User: The target is a DUF3139 domain-containing protein from Exiguobacterium.

Target sequence: MHKRPLHNVLTVLGMMAVFCLGWWVWYVLNGSEAAEQRAVRAAETYVDTTYPEMELVVTDVTYLSLYDAKYYVLFASPSHVEAELWVRVTRAGDVVDDNIGDVANVSRSLDRRDAFD

Starting nanobody sequence: QVQLQESGGGLVQAGGSLRLSCAASGYTSSIKAIAWYRQAPGKEREFVAAILRRSWTDYADSVKGRFTISRDNAKNTVYLQMNSLKPEDTAVYYCAAQAEGEYYDVHYWGQGTQVTVSS

Modelled complex:
């Protein structure tokens, strides 16, 4: 049995394992940029469909790996300038929930009361 | 590099209140979010509340309406106001920060502060 061919194979496999781990770490980090862009596009589509009257504009996006590993896409509305609005999106680009609906419903109720005059 | 120091823990009767503080120092401009976690004996660490750079907040369902996270930008300090405390809130409370690094974000953790709620 020739140990030199076995040693060469084990050395190559060991180097390949280190390379694959490095590539996987790199992919996860760079996939975060792609996942971020995917999350922003998904959130924009969602709010344009769900809250078209609020004229929502993306102001920020944050990936909260510390908590739930989801993207928080932040929005501003010209009609609700002090409101802090968000849409939560998975790494795959699936919208989970938002806090915008409560703000939108309250605004519509106030508009009806203000129009009473 | 970021350092976090918790304070404000202690013993309190059920129904009482405590305010925890998390003072951040070092390169605090890199911080994207600060969060509170807690760990009770024999349980896994669980999320409590978070505050993002622009003052957006989120809470675990178990603490919504009772706990409030806030920050004082002048002091680089995040607070957790805990009201209507229950014995099940007894835990070590940890402050954590997610900070922007050169290639990927880094997590920093405080050493924890004990909160004990007696019946």
């Amino acid at each position: 049995m020739h140990k030199r061919p076995l040693h060469n194979v084990l050395t190559v496999l060991g180097m390949m394992a280190v390379f694959c781990l490095g590539w996987w770490v790199w992919y996860v980090l760079n996939g975060s940029e792609a996942a971020e862009q995917r999350a922003v596009r998904a959130a924009e589509t969602y709010v344009d469909t769900t809250y078209p009257e609020m004229e929502l504009v993306v102001t920020d996006v944050t990936y909260l790996s510390l908590y739930d590993a989801k993207y928080y896409v932040l929005f501003a509305s010209p009609s609700h300038v002090e409101a802090e609005l968000w849409v939560r999106v998975t790494r795959a680009g699936d919208v989970v929930d938002d806090n915008i609906g409560d703000v939108a419903n309250v605004s519509r109720s106030l508009d009806r009361r203000d129009a009473f005059d | 590099q970021v350092q976090l120091q918790e304070s404000g823990g202690g013993l309190v009767q059920a129904g009482g209140s405590l305010r925890l503080s998390c003072a951040a120092s070092g390169y605090t401009s890199s911080i994207k979010a600060i969060a509170w976690y807690r760990q009770a004996p024999g349980k896994e660490r669980e999320f409590v509340a978070a505050i993002l750079r622009r003052s957006w907040t989120d809470y675990a369902d178990s603490v919504k309406g009772r706990f409030t996270i806030s920050r004082d930008n002048a002091k680089n300090t995040v607070y957790l106001q805990m009201n209507s405390l229950k014995p099940e809130d007894t835990a070590v409370y940890y402050c954590a920060a997610q900070a922007e690094g050169e290639y990927y974000d880094v997590h920093y953790w405080g050493q924890g502060t004990q909160v004990t709620v007696s019946s």

Reply: Every structure and effect on binding described here is computed rather than measured.

User: What does L52T do in the binder's CDR2?

Reply: L52 only grazes target T62 and Y72. The mutant is a poorer predicted binder, so the starting design remains the current lead. No reliable bound structure emerges, which leaves the cause unclear.

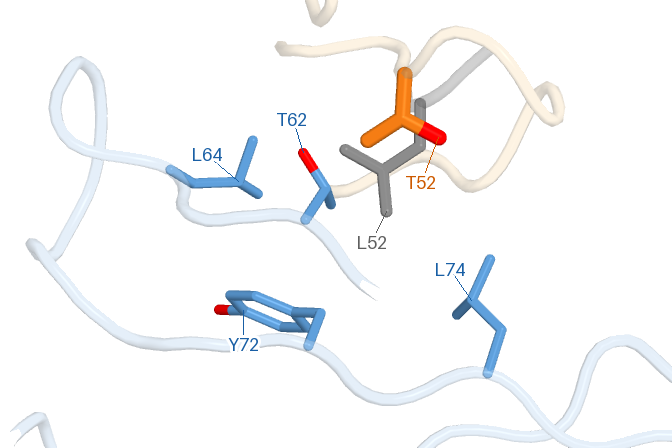
L52T is shown near target T62, L64, Y72 and L74, with the old side chain gray, the new one orange and target residues blue. Each close-up shows one of several predicted models, with close polar atoms joined by dashes; only those that persist from model to model count as bonds in the text.

User: What about S55D together with Q98E?

Reply: S55, in CDR2, brushes target E84. Q98, in CDR3, lies against target L64, S65 and L66, hydrogen bonding to S65 and the backbone of Y63, S65 and L66. Predicted binding is weaker, and neither edit is kept. The binding geometry is uncertain. Glutamate lacks glutamine's amide donor, and aspartate might repel target E84, but their effects cannot be separated.

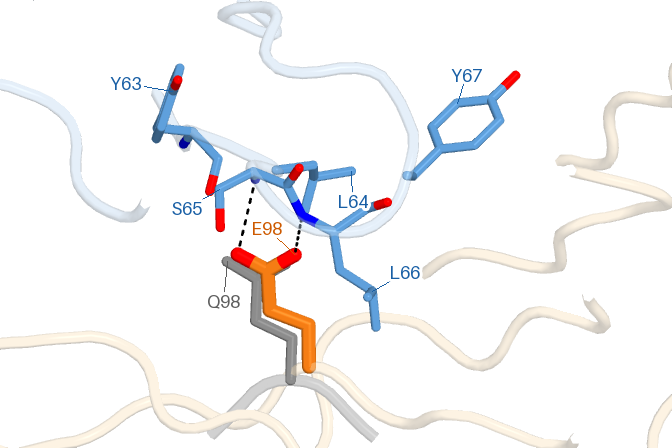
Q98E is shown beside target Y63, L64, S65, L66 and Y67.

User: How does D58L fare?

Reply: D58, in CDR2, has marginal contact with target Y67, Y72 and R88. The edit is a predicted gain, and this mutant becomes the current lead. L58 rests against target Y72 and W86, while binder W56 trades target Y72 for E84. These aromatic rings probably suit a nonpolar neighbor better than a carboxylate.

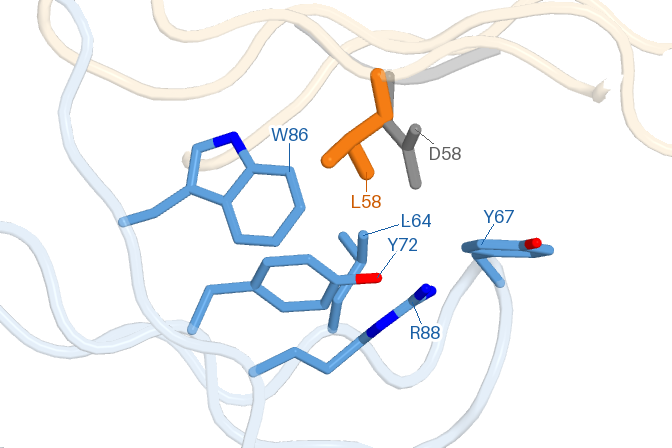
D58L is shown among target L64, Y67, Y72, W86 and R88.

User: And L52P combined with L58D?

Reply: In the current lead, L52 contacts target L64, and L58 meets target Y72 and W86. The mutant is predicted to bind worse and is dropped. P52 still touches target L64 and D58 hydrogen bonds to target Y67, but binder A35 loses target L66. Undoing the leucine's aromatic packing could explain the loss, and proline's share is unknown.

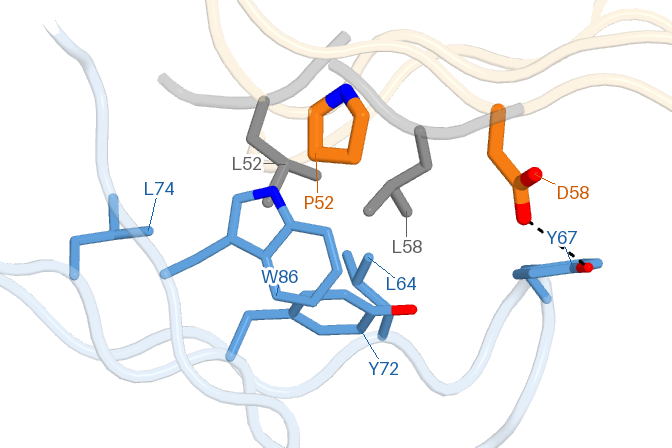
L52P and L58D are shown with target L64, Y67, Y72, L74 and W86.

User: What happens with S55R?

Reply: S55 scarcely reaches target E84. Predicted binding is stronger with arginine, so S55R joins D58L in the current lead. R55 lies against target E84, binder R53 gains a hydrogen bond to target T62, and binder L58 adds target Y67. A long, positive side chain plausibly suits the acidic neighbor, although no salt bridge to it is modelled.

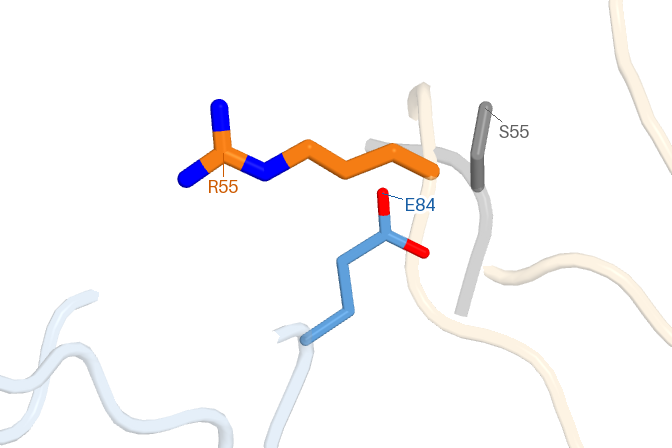
S55R is shown next to target E84.

User: What is the effect of L58T?

Reply: L58 now nestles among target L64, Y67, Y72 and W86. This is a large predicted loss, so leucine stays. T58 makes no lasting contact, and binder R53, R55 and W56 lose interactions with target T62, E84 and the L85 backbone, respectively. Threonine is probably too short and polar for this patch.

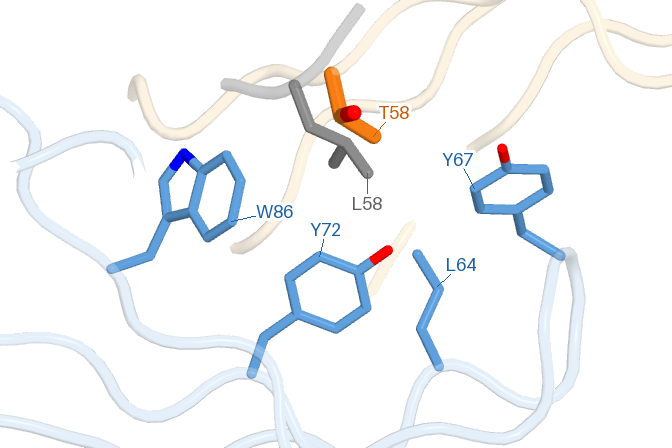
L58T is shown among target L64, Y67, Y72 and W86.

User: How about H107T in CDR3?

Reply: H107 hydrogen bonds to target S65 and leans on both S65 and L66. The mutant is a far poorer predicted binder, and the current lead stands. It cannot be placed reliably on the target. Threonine may lack the reach to replace the ring's hydrogen bond and packing.

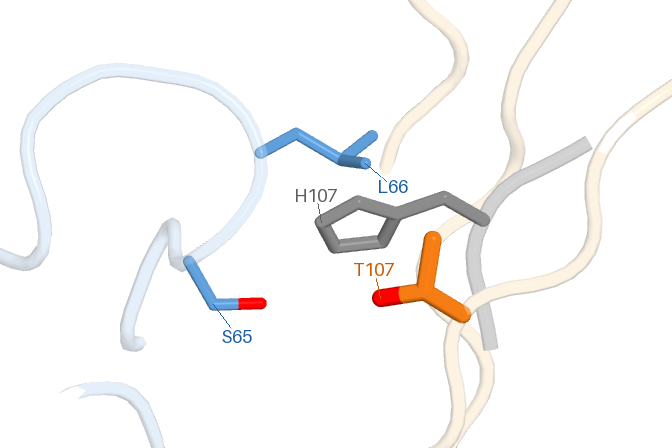
H107T is shown beside target S65 and L66.

User: What does W56L do?

Reply: W56, in CDR2, contacts target L74, E84 and L85 and hydrogen bonds to the L85 backbone. The edit is predicted to be tolerated, with little change, and is not carried forward. L56 settles against target W86, while binder R53, R55 and T57 lose interactions with target T62, E84 and W86, respectively. The new packing may compensate, but the contacts do not fully explain the tolerance.

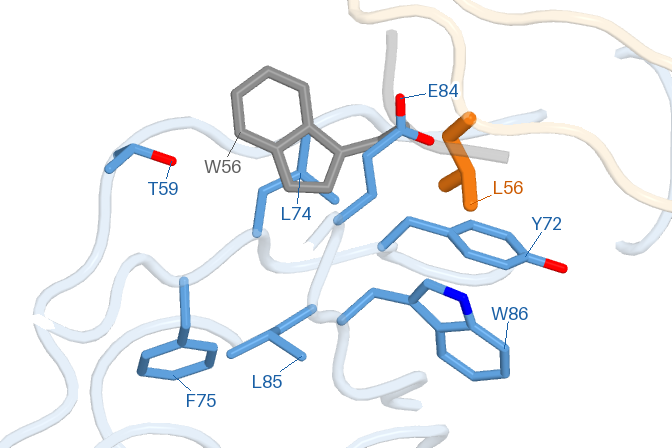
W56L is shown with target T59, Y72, L74, F75, E84, L85 and W86.

User: And W56Y?

Reply: This replaces the same tryptophan, which lies on target L74, E84 and L85. Predicted binding is about the same, so the current lead keeps W56. Y56 preserves that packing and hydrogen bonds to target T59, while binder R53 gains target L74. The position seems to accept various sizeable side chains with nonpolar surface.

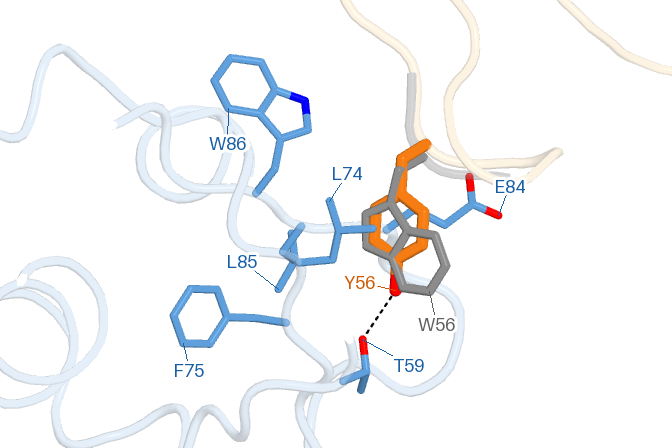
W56Y is shown with target T59, L74, F75, E84, L85 and W86.

User: What about A35Y in CDR1?

Reply: A35 lightly touches target L66. The edit is predicted to be very damaging and is discarded. No dependable complex is modelled, but a tyrosine ring may well crowd the space that target L66 occupies.

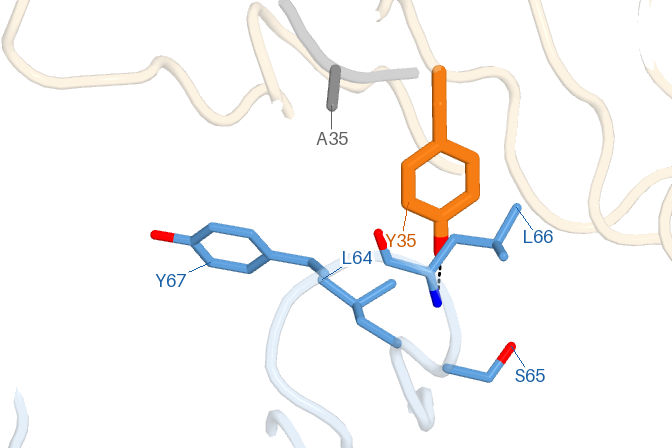
A35Y is shown near target L64, S65, L66 and Y67.

User: How does Q98N compare with the current lead?

Reply: Q98 holds the target stretch from Y63 to L66 through packing and hydrogen bonds, mostly to backbone. Predicted binding is far weaker, so glutamine stays. The mutant's placement is unresolved. Asparagine keeps the amide on a shorter arm, which suggests that reach matters here.

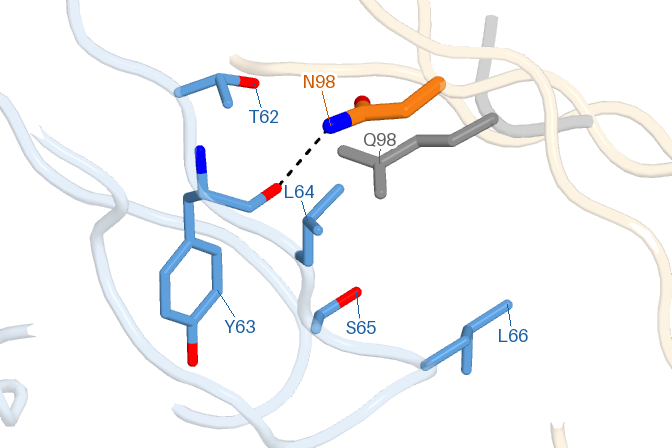
Q98N is shown beside target T62, Y63, L64, S65 and L66.

User: What happens with A35M?

Reply: A35 has only its faint contact with target L66. The mutant is predicted to bind worse, and alanine is retained. M35 presses on target L66 and Y67, yet binder R53, R55 and T57 lose interactions with target T62, E84 and W86, respectively. Added bulk may shift the binder at CDR2's expense, consistent with the greater predicted loss for tyrosine.

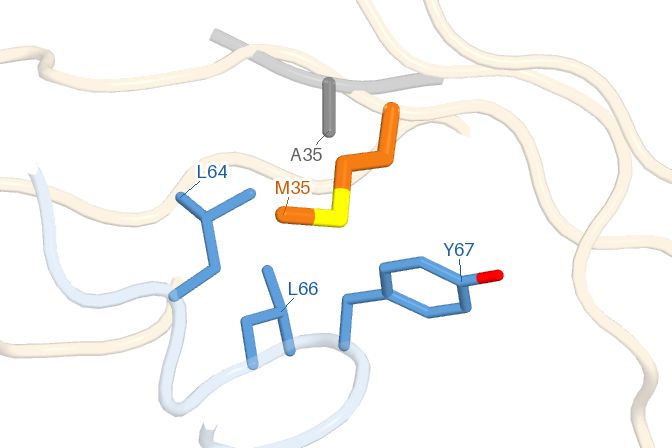
A35M is shown near target L64, L66 and Y67.

User: What does L52T do with D58L and S55R present?

Reply: Here L52 rests on target L64 and Y72. The mutant is a better predicted binder and becomes the current lead. T52 only skims target T62, but binder W56 gains target T62 and L64. Binder R54 takes over the salt bridge to target D60 from binder R53, which also loses target T62, and binder R55 leaves target E84. The smaller residue may let the loop resettle. Since the same edit is a predicted loss in the starting design, its benefit appears to depend on its neighbors.

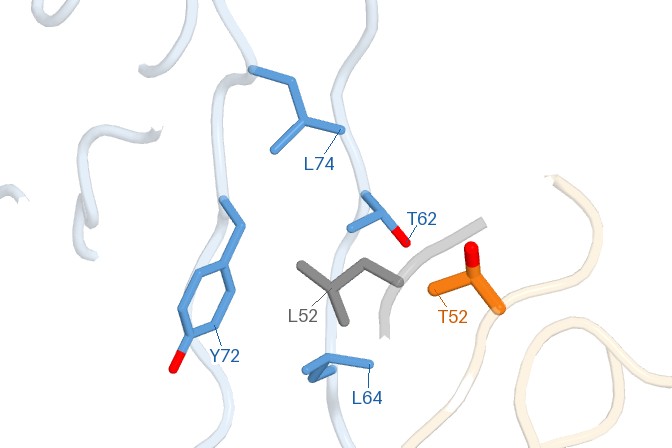
L52T is shown near target T62, L64, Y72 and L74.

User: How about L58Y?

Reply: L58 sits against target Y67 and Y72. The mutant is predicted to bind much worse, leaving the current lead unchanged. No trustworthy bound arrangement emerges. Tyrosine may be too bulky or rigid for a space that leucine fits.

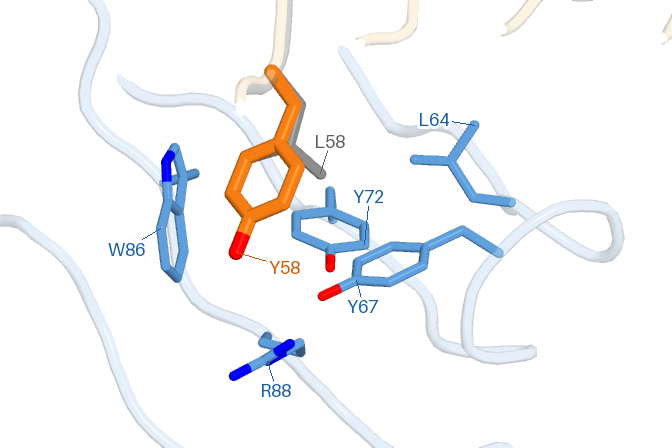
L58Y is laid onto the earlier design's pose, with target L64, Y67, Y72, W86 and R88.

User: What is the effect of T57S?

Reply: T57, in CDR2, makes glancing contact with target E84. Predicted binding is essentially unchanged, and the edit is not adopted. S57 touches that residue just as lightly, so threonine's methyl group probably contributes little.

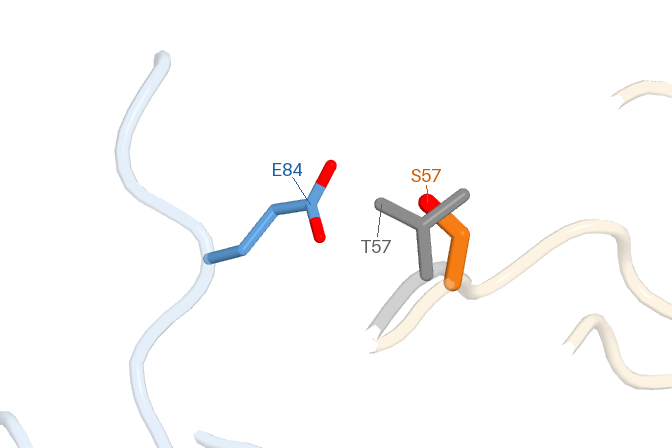
T57S is shown next to target E84.

User: And R54L?

Reply: R54, in CDR2, lies against target D60 and forms a salt bridge with it. The result is a large predicted loss, so the edit is rejected. L54 hardly reaches target D60, and likely leaves that carboxylate without a polar partner.

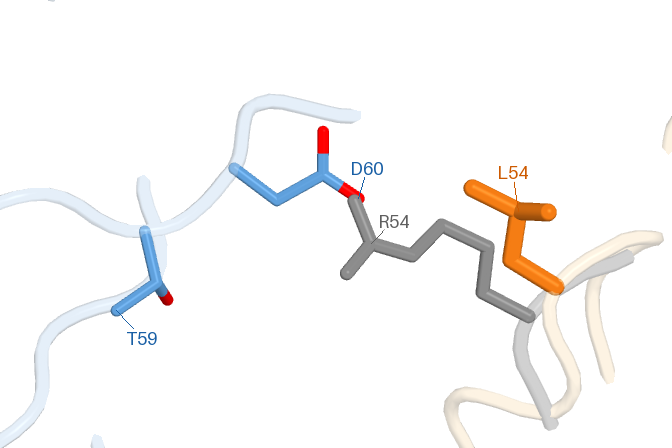
R54L is shown beside target T59 and D60.

User: What about A50I together with R54N?

Reply: A50, also in CDR2, has no consistent target contact, while R54 pairs with target D60. The combination is predicted to be advantageous and becomes the current lead. I50 reaches target L64 and L66, and N54 hydrogen bonds to target D60. Isoleucine may fill a nonpolar gap while asparagine preserves a polar partner for the acid, but neither edit can be credited alone.

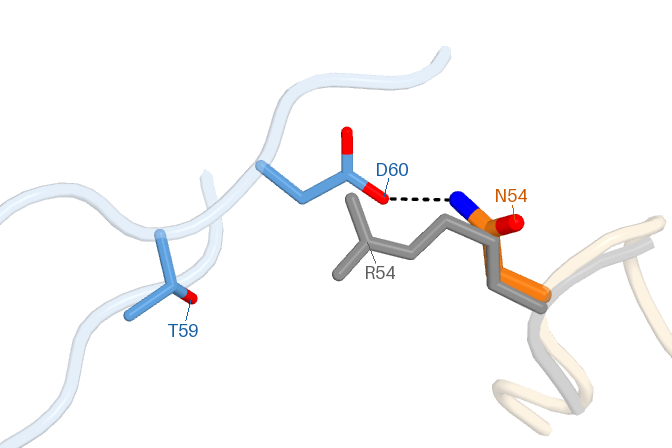
R54N is shown beside target T59 and D60.

User: Which design is best overall, and what does this target want from a binder?

Reply: The best carries A50I, L52T, R54N, S55R and D58L, and is predicted to bind far better than the start.

Its sequence is: QVQLQESGGGLVQAGGSLRLSCAASGYTSSIKAIAWYRQAPGKEREFVAIITRNRWTLYADSVKGRFTISRDNAKNTVYLQMNSLKPEDTAVYYCAAQAEGEYYDVHYWGQGTQVTVSS

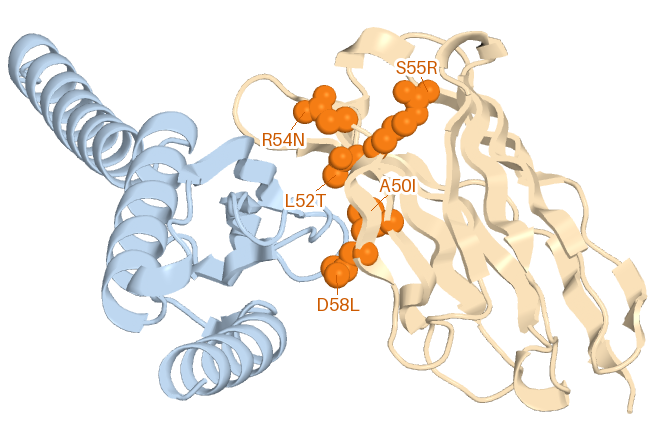
The whole final complex is shown with the target pale blue, the binder pale orange and side chains that differ from the start as orange spheres.

The interface is confidently modelled and centers on target Y63 to Y67. Binder Q98 and framework Y37 hydrogen bond to its backbone, and binder D105 and H107 to target S65. Binder A35, I50 and A96 surround target L66, while framework F47 meets target Y67. Elsewhere, binder Y103 contacts target Y27 in a helix.

Around the central stretch, the predictions favor glutamine at binder position 98, histidine at 107 and a small residue at 35. In CDR2 they favor leucine at 58 against target Y67 and Y72, and a hydrogen bond donor at 54 for target D60, either arginine or asparagine paired with I50. Binder W56 covers target strand residues T62, L64, Y72, L74 and W86, though tyrosine and leucine are tolerated there in an earlier lead. Arginine is preferred over serine at 55, and threonine at 52 is favored only once L58 and R55 are present.

The predictions argue against bulk at 35, shorter side chains at 98 or 107, leucine at 54, and aspartate, threonine or tyrosine at 58.